# What makes a three-helix minibinder better against the CheD active-site face

The most distinctive residue of this site is a cysteine, set in a loop beside a glycine and a serine. The target is a probable chemoreceptor glutamine deamidase, CheD, from Rhodobacterales, and enzymes of this family use a cysteine for catalysis.

Target sequence: MNSALTPVMRPGHTTPVIQGEHRVSADPDCVLSTLLGSCVTTCLHDPVAKIGGMNHFLVATGAAEESRNQRYGLYAMEVLINALLKLGGSKNRLQAKLFGGAMMSGKMARIGQANSEFALGFLRTEGINVISSSLGGSRARRVKFVPTTGQASLLFVEDMIETPKPLLPVDALRNDVTLF

Starting binder sequence: MTEEEYVEKLLALRLNGKGVSEDEVKEVLKIFEEKTEKMVSELEKIDPNDIEKYEEVIEKYKKYN

The predicted pose of the binder on its target:
């Protein structure tokens, strides 16, 4: 018996989520996709209601001072959570995955760090469990998320370039390898 | 790279990366972060309680995201 079970993100109906947007869905064929530099995406999933959603936000400044930085992050989180509640979710069942916050160059490095710290702090304060994350570093990310299952895949964008065929491993689907 | 070419390549990177060369990936990512930094600079000038102006700035930069 030769059945190999490989966890694979199905391409389905892929919908982009860009900066300042959020999307929630109960459609099992929905795949949300986003590209991240210093911004952060929050992926939320309710495993009982089988729904989820994604936002894509940035804190306006990485300055260590003003609460105004967090206002836009709070707004992005509030609209995502409220949309899930309206779709039949429950806040105490939400599970989170966080991606992004790359420390690019100059000012954007500080902003990437601030976005990561904000998102982690917000979710901790709200009692929402972060079950996986990929934050920081210096590379842009593409994230795909299936709202109804909570499955996420991550690809560092510079790794999207097809590798020459080395001698080697046969089932290397390099582009869609990492599931969280 | 032209603005139209950038927008096209950015979308491709977001979806599957098809039709974007290694040098183009680097250029697209550089432009992407430059646009994000410009958007942040505008957001820093807004009253943080003015969500409507925040949304206006997000919309202004939407085609570059």
């Amino acid at each position: 018996m030769n059945s190999a079970l490989t966890p694979v993100m199905r391409p389905g109906h892929t919908t982009p989520v860009i900066q300042g947007e959020h999307r929630v869905s109960a459609d099992p064929d929905c795949v949300l996709s986003t590209l991240l530099g210093s911004c952060v995406t929050t992926c939320l999933h309710d495993p009982v209601a089988k729904i989820g959603g994604m936002n894509h936000f940035l804190v306006a400044t990485g300055a260590a001072e003003e609460s105004r930085n967090q206002r836009y992050g709070l707004y992005a989180m509030e609209v995502l959570i409220n949309a899930l509640l309206k779709l039949g979710g429950s806040k105490n069942r939400l599970q989170a995955k966080l991606f992004g916050g790359a420390m690019m160059s100059g000012k954007m490095a500080r902003i990437g760090q601030a976005n990561s710290e904000f998102a982690l702090g917000f979710l901790r304060t709200e009692g929402i469990n972060v079950i996986s994350s990929s934050l920081g570093g210096s590379r842009a990310r593409r994230v795909k998320f299936v709202p109804t299952t909570g499955q996420a895949s991550l690809l560092f964008v510079e790794d999207m370039i097809e590798t020459p065929k080395p001698l080697l491993p046969v089932d290397a689907l390099r582009n869609d390898v990492t599931l969280f | 790279m032209t603005e139209e070419e950038y927008v096209e390549k950015l979308l491709a990177l977001r979806l599957n990366g098809k039709g974007v060369s290694e040098d183009e990936v680097k250029e697209v990512l550089k432009i992407f972060e430059e646009k994000t930094e410009k958007m942040v600079s505008e957001l820093e000038k807004i009253d943080p309680n003015d969500i409507e102006k925040y949304e206006e700035v997000i919309e202004k930069y939407k085609k570059y995201n």

That cysteine is the target's Cys39, next to Gly37 and Ser38. Around it lie greasy patches (Leu35, Leu58, Met108, Val157), polar or charged spots (Gln19, Glu21, Arg71, Lys107) and a pair of tyrosines, Tyr72 and Tyr75. The binder is a 65-residue bundle: helix 1 runs along Pro16 and Leu35, helix 2 crosses the middle, and helix 3 covers the tyrosines and Gln19.

The structures are computed, and each effect below reflects how a structure prediction model rates the interface, not a measurement. Every variant is compared with the running best, which at first is the starting design.

## 1. Lysine in place of Glu22, threonine in place of Ile58

This variant is predicted to stabilize the complex, and both mutations are carried forward. On helix 2, Glu22 rests against the target's Ile161, while the lysine hardly reaches it. On helix 3, Ile58 sits on Gly20, and the threonine only grazes Gln19. Direct contacts shrink, so they don't explain the gain. One possible contributor is a new hydrogen bond from the binder's Tyr54 to Gln19.

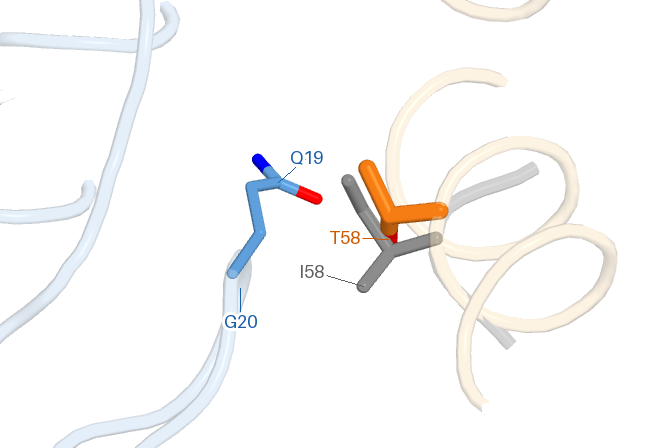
Threonine in place of Ile58 on the binder, with the old side chain gray, the new one orange, and target residues Gln19 and Gly20 blue. Throughout, dashed lines are the polar contacts of just the one model drawn; the description keeps to bonds found in a majority of the models.

## 2. Phenylalanine in place of Leu13, lysine in place of Glu55

The pair is predicted to impair binding, so the running best stays. Leu13, on helix 1, lies against the target's Val157. The phenylalanine keeps that contact and adds Leu35 and Arg142. On helix 3, Glu55 hydrogen-bonds to Tyr75, whereas the lysine merely leans on that ring. Losing this polar link may outweigh the extra aromatic contact, though the two mutations can't be separated.

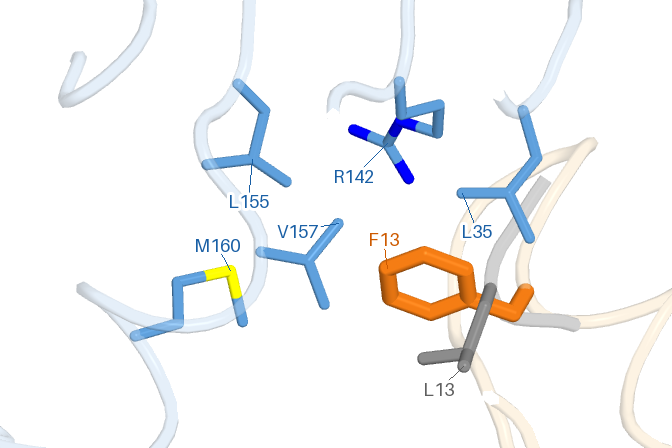
Phenylalanine in place of Leu13, shown with target residues Leu35, Arg142, Leu155, Val157 and Met160.

## 3. Phenylalanine in place of Asp47, valine in place of Pro48

In silico, this variant underperforms the running best by a wide margin and is dropped. Both residues sit in the loop between helices 2 and 3, where Asp47 lightly touches the target's Tyr72 and Pro48 skims Arg68, Asn69, Arg71 and Tyr72. The model can't place the mutated binder with confidence, so there are no new contacts to compare. Proline is unusually rigid, and losing it may loosen the turn.

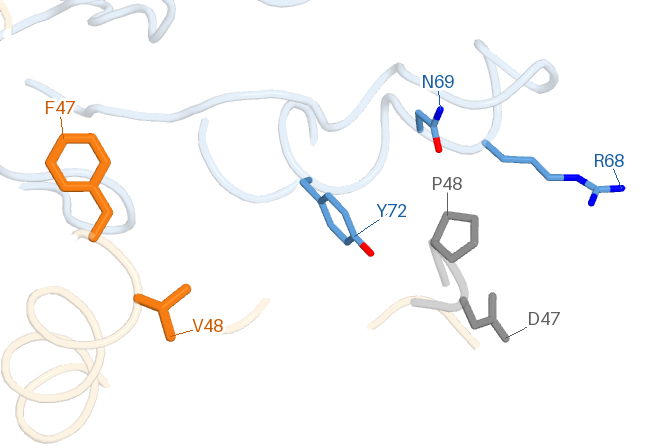
Phenylalanine in place of Asp47 and valine in place of Pro48, laid onto the earlier design's pose, with target residues Arg68, Asn69 and Tyr72.

## 4. Isoleucine in place of Leu10, proline in place of Leu43

Together these mutations are predicted to destabilize the complex severely, and neither is kept. Leu10, on helix 1, grazes the target's Leu35. Leu43, within helix 2, sits on Ala60. No trustworthy placement comes back for the variant. The likelier culprit is the proline, which generally disrupts a helix when placed inside one, but the pair was never split.

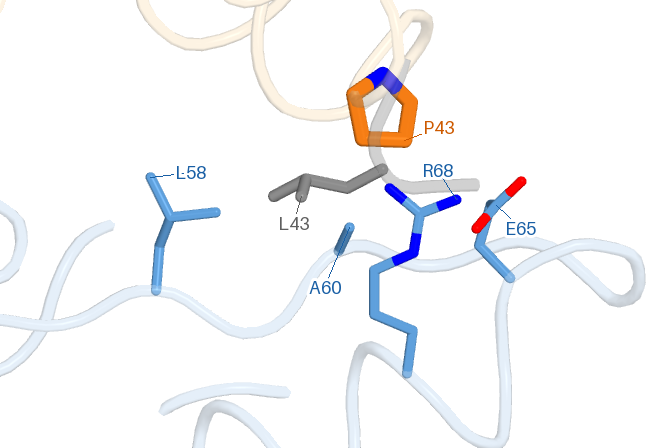
Proline in place of Leu43, shown with target residues Leu58, Ala60, Glu65 and Arg68.

## 5. Leucine in place of Phe32, glutamine in place of Asn49, valine in place of Lys62

A large predicted loss follows, and the running best is unchanged. On helix 2, Phe32 covers the target's Leu35, which the smaller leucine scarcely meets. In the loop, Asn49 and its glutamine replacement both lie on Arg71. On helix 3, Lys62 touches Ile18 and forms a salt bridge with Glu21; valine keeps only the greasy contact. An uncharged side chain can't answer Glu21's charge, which probably contributes.

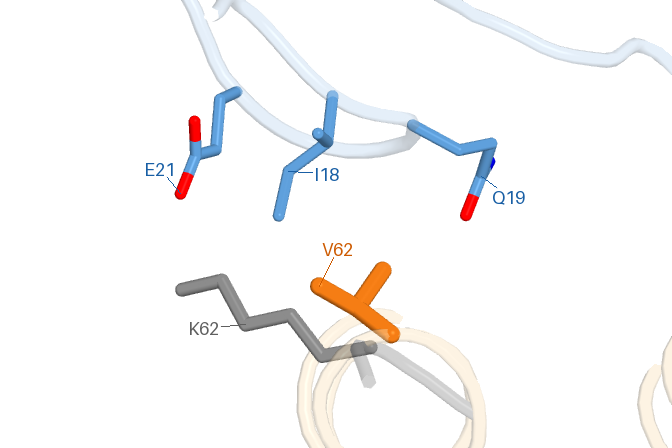
Valine in place of Lys62, shown with target residues Ile18, Gln19 and Glu21.

## 6. Phenylalanine in place of Leu13, glutamate in place of Ser21, threonine in place of Asp47

This variant is expected to hurt badly, and it is set aside. The binder shifts on the target. The phenylalanine on helix 1 now rests against Leu35 and gives up Val157. In the loop between helices 1 and 2, position 21 has no lasting contact before or after. Threonine at 47 loses the light touch on Tyr72. The bulkier ring at 13 may fit poorly, but three simultaneous mutations leave the cause open.

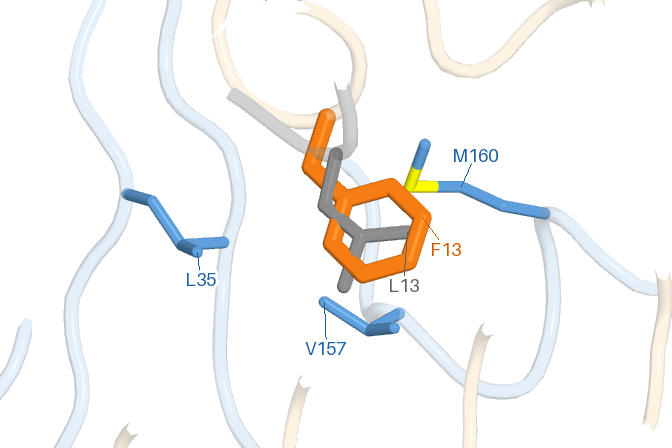
Phenylalanine in place of Leu13, shown with target residues Leu35, Val157 and Met160.

## 7. Glutamate in place of Thr36, glutamine in place of Met39

Here the variant outperforms the running best in silico and replaces it. Both positions are on helix 2. Thr36 touches only the target's Met108; the glutamate also reaches Gly37 and Ser38, and its side chain hydrogen-bonds to the backbone of Ser38. Met39 leans on Gln19, while the glutamine hydrogen-bonds to it and adds Leu58. Polar side chains plausibly suit this polar stretch beside the catalytic cysteine. The binder's Phe32 also gains Leu36 and Gly37, while Tyr54 loses its bond to Gln19.

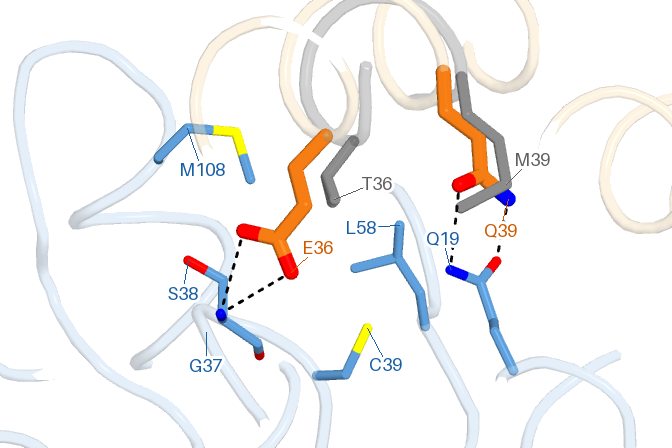
Glutamate in place of Thr36 and glutamine in place of Met39, shown with target residues Gln19, Gly37, Ser38, Cys39, Leu58 and Met108.

## 8. Valine in place of Glu37, phenylalanine in place of Tyr54

The predicted effect is strongly destabilizing, so both mutations are discarded. Glu37, on helix 2, lies against the target's Met108. Tyr54, on helix 3, covers Tyr72 and hydrogen-bonds through its side chain to the backbone of Ala60. The variant has no reliable pose. Phenylalanine keeps the ring but lacks the hydroxyl, so losing that hydrogen bond is one plausible cost.

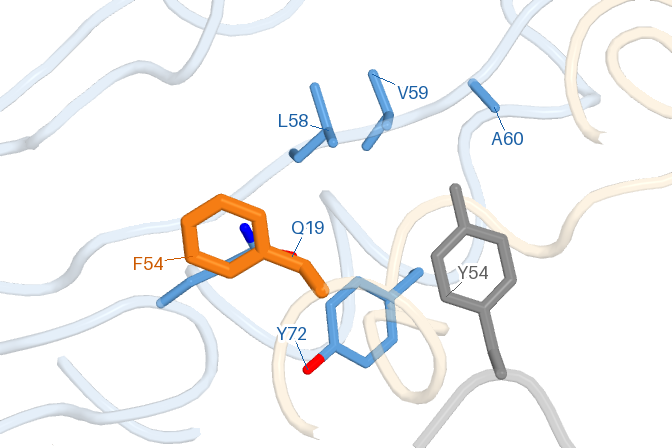
Phenylalanine in place of Tyr54, laid onto the earlier design's pose, with target residues Gln19, Leu58, Val59, Ala60 and Tyr72.

## 9. Glutamate in place of Ile51, histidine in place of Lys62

Binding is predicted to get worse, and the running best holds. Both residues are on helix 3. Ile51 touches the target's Arg71, Tyr72 and Tyr75; the glutamate forms a salt bridge with Arg71 but leaves Tyr75. Lys62 pairs with Glu21 by charge, and histidine offers a hydrogen bond instead. Histidine is often neutral, so it may be a weaker partner for an acid. The binder's Glu55 also loses its hydrogen bond to Tyr75.

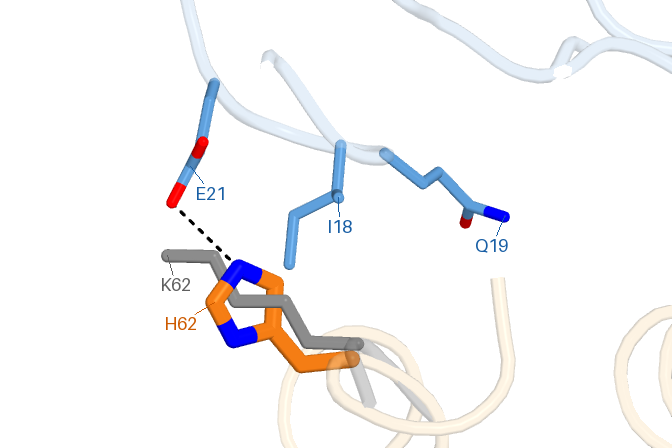
Histidine in place of Lys62, shown with target residues Ile18, Gln19 and Glu21.

## 10. Glutamine in place of Leu10, arginine in place of Lys22, alanine in place of Ser41

This combination is predicted to impair binding heavily and goes no further. On helix 1, Leu10 rests on the target's Leu35, a contact the glutamine loses. On helix 2, arginine at 22 gains Ile161, which the lysine doesn't hold, and alanine at 41 gives up a hydrogen bond to Lys107. Polar glutamine is a poor match for greasy Leu35, a likely part of the loss.

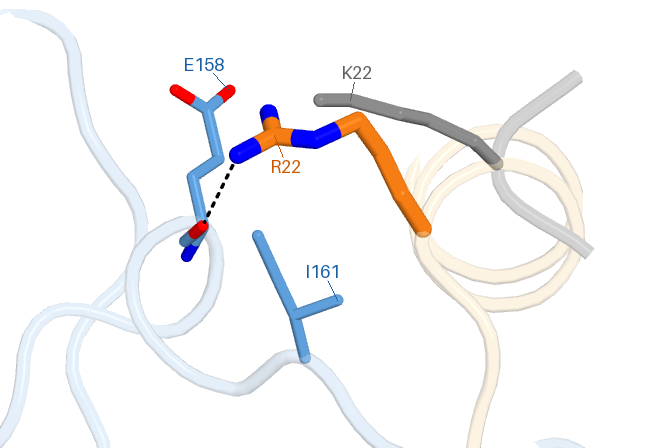
Arginine in place of Lys22, shown with target residues Glu158 and Ile161.

## 11. Proline in place of Leu10, isoleucine in place of Val40

Far from helping, this variant is expected to hurt a great deal, and it is rejected. Proline at 10, on helix 1, loses the target's Leu35. On helix 2, isoleucine at 40 touches the same residues as valine: Leu58, Ala60, Met108 and Ile111. The whole binder moves, and Leu13 leaves Val157. With position 40's contacts intact, suspicion falls on the proline, which tends to disturb helices.

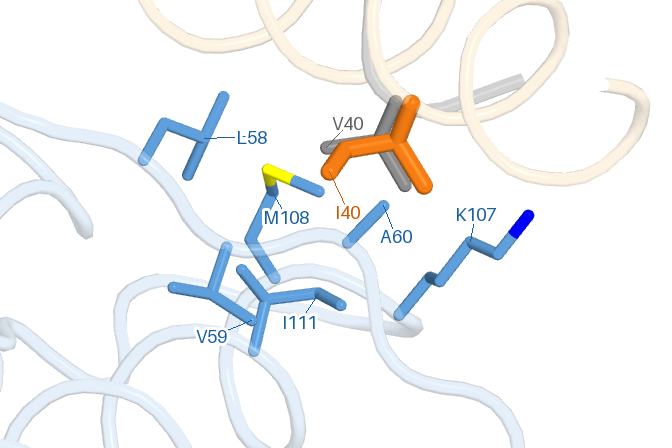
Isoleucine in place of Val40, shown with target residues Leu58, Val59, Ala60, Lys107, Met108 and Ile111.

## 12. Threonine in place of Arg14, isoleucine in place of Pro48

The complex is predicted to be less stable, and the running best remains. Arg14, on helix 1, spans the target's Pro16, Ile18, Thr34 and Leu35, with a backbone hydrogen bond to Ser33. Threonine keeps only Leu35, and its backbone bonds to Arg142 instead. In the loop, isoleucine at 48 gains Arg68. The pose shifts, and threonine may simply be too short to cover this strip.

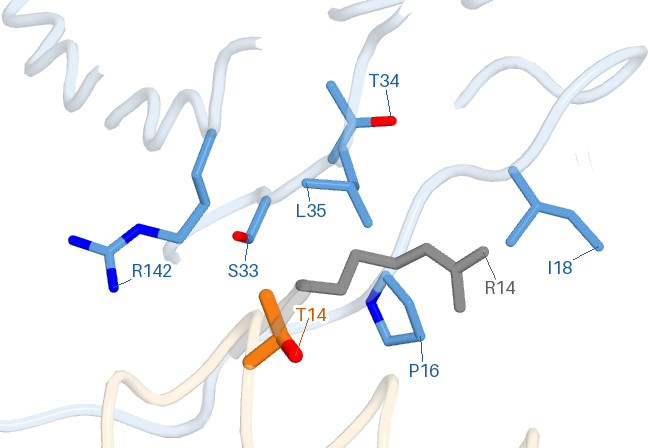
Threonine in place of Arg14, shown with target residues Pro16, Ile18, Ser33, Thr34, Leu35 and Arg142.

## 13. Asparagine in place of Phe32, aspartate in place of Tyr54

Prediction puts this variant far below the running best, which stands. Phe32, on helix 2, covers the target's Leu35, Leu36 and Gly37. Tyr54, on helix 3, lies on Tyr72 and hydrogen-bonds to the backbone of Ala60. No dependable pose remains. Two aromatic side chains give way to small polar ones, which probably strips away much of the greasy contact.

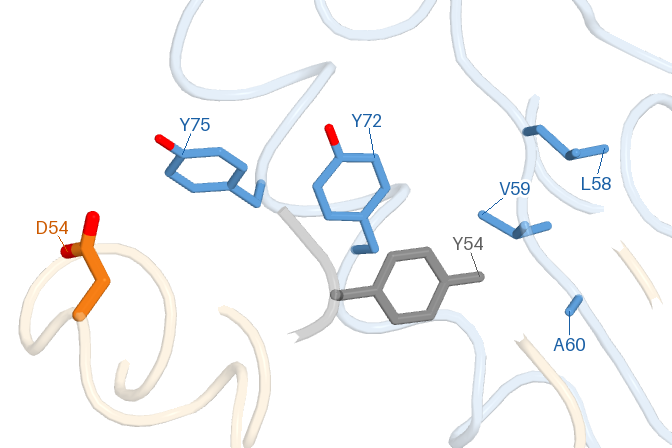
Aspartate in place of Tyr54, laid onto the earlier design's pose, with target residues Leu58, Val59, Ala60, Tyr72 and Tyr75.

## 14. Methionine in place of Lys18, tyrosine in place of Glu55

The change is predicted to impair binding, and neither mutation is retained. Lys18, in a loop, has no lasting contact; methionine just brushes the target's Thr163. On helix 3, Glu55 touches Tyr72 and Tyr75 and hydrogen-bonds to Tyr75, while the new tyrosine only rests on Tyr75. The lost hydrogen bond may matter, but Arg14 and Phe32 also give up contacts.

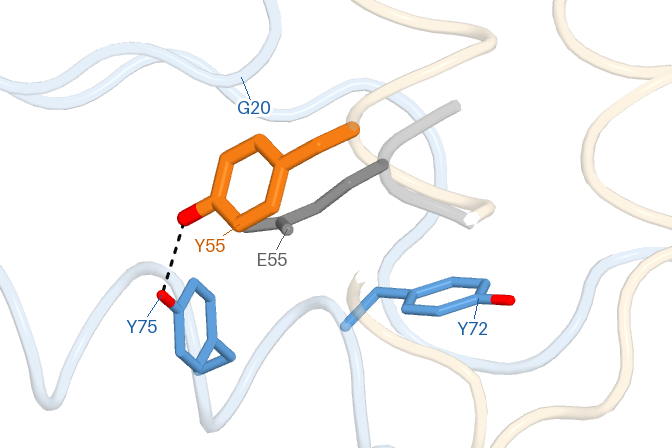
Tyrosine in place of Glu55, shown with target residues Gly20, Tyr72 and Tyr75.

## 15. Tyrosine in place of Glu33, aspartate in place of Glu36, tyrosine in place of Val40

A severe destabilization is predicted, so the running best is kept. All three positions are on helix 2. Glu33 hydrogen-bonds to the target's Ser105, Glu36 bonds to the backbone of Ser38, and Val40 nestles among Leu58, Ala60, Met108 and Ile111. The variant yields no confident placement. Tyrosine is much larger than valine and may not fit that pocket, though any of the three could be responsible.

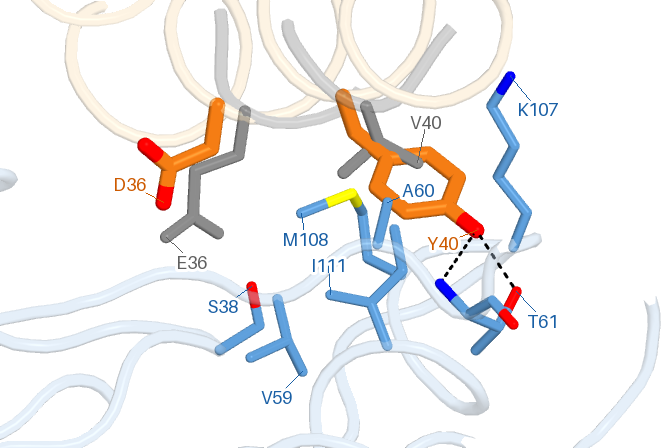
Aspartate in place of Glu36 and tyrosine in place of Val40, shown with target residues Ser38, Val59, Ala60, Thr61, Lys107, Met108 and Ile111.

## 16. Isoleucine in place of Arg14, isoleucine in place of Thr58, phenylalanine in place of Asn65

This variant is predicted to improve binding and becomes the running best. On helix 1, isoleucine at 14 holds the target's Pro16, Leu35 and Ser33, keeping the backbone hydrogen bond to Ser33. On helix 3, isoleucine at 58 keeps Gln19 and adds Tyr72. At the tail, phenylalanine at 65 still covers Gln19. More greasy surface against Pro16, Leu35 and Tyr72 may explain the gain, but the three mutations aren't separated.

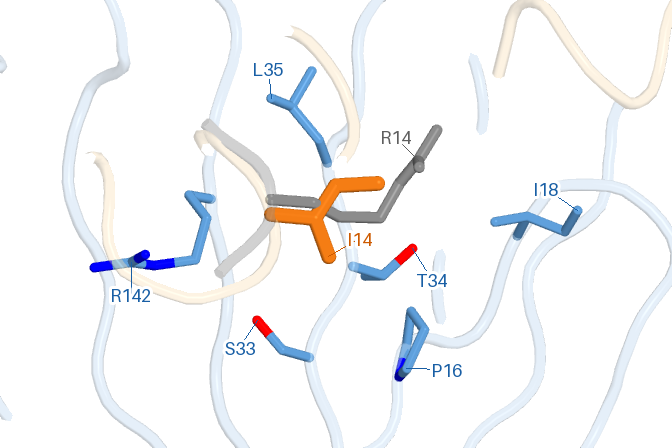
Isoleucine in place of Arg14, shown with target residues Pro16, Ile18, Ser33, Thr34, Leu35 and Arg142.

## 17. Lysine in place of Glu44, leucine in place of Glu55

Essentially no change is predicted, so the running best stays as it is. On helix 2, Glu44 touches the target's Gly62, while the lysine barely meets Ala60 and Ile111. On helix 3, Glu55 and its leucine replacement both lie on Tyr72. In this pose Glu55 has no hydrogen bond to Tyr75 to lose, which may be why leucine is tolerated.

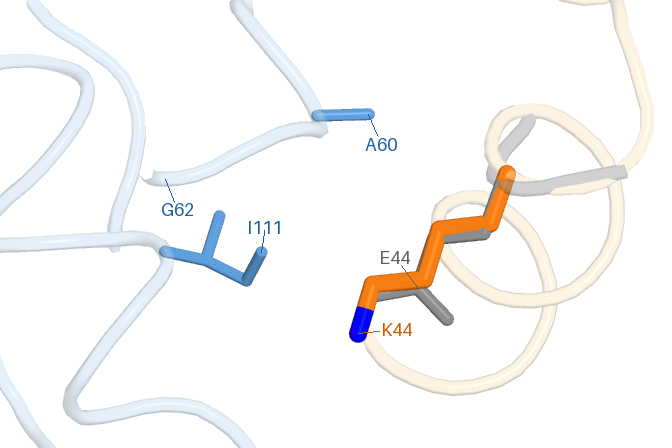
Lysine in place of Glu44, shown with target residues Ala60, Gly62 and Ile111.

## The final design

The overall best is the variant from trial 16, predicted to be far better than the start. It differs from the start at positions 14, 22, 36, 39 and 65; position 58 is isoleucine again.

Final binder sequence: MTEEEYVEKLLALILNGKGVSKDEVKEVLKIFEEKEEKQVSELEKIDPNDIEKYEEVIEKYKKYF

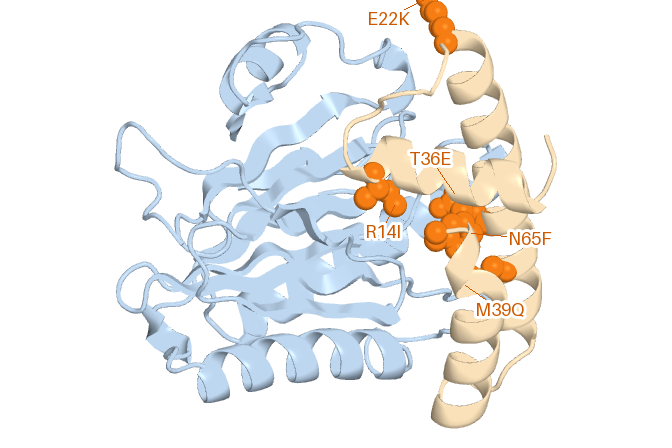
The whole final complex, with the target pale blue, the binder pale orange, and the side chains that differ from the start as orange spheres.

## What this target wants from a binder

The predictions favor a greasy helix 1. Leucine at 10 faces the target's Leu35, and isoleucine, glutamine and proline there all appear in variants that fare far worse. Leucine at 13 looks safer than phenylalanine, and isoleucine at 14 looks better than threonine, though always with other mutations alongside.

On helix 2, they favor phenylalanine at 32 over Leu35 to Gly37, a small greasy residue at 40, and leucine at 43. Glutamate at 36 and glutamine at 39 suit the polar rim near Ser38 and Gln19, but they arrive together, so their shares are unknown.

On helix 3, tyrosine at 54 serves both Tyr72 and the backbone of Ala60, and lysine at 62 answers Glu21. Position 58 stays open, since threonine and isoleucine each appear in an improved variant. Position 55 tolerates leucine in the final context.

What to avoid, as far as these predictions go, is proline within the helices, loss of Asp47 or Pro48 in the connecting loop, and small polar replacements for the aromatics at 32 and 54. Most of these warnings come from combined mutations, so single changes would be the natural next test.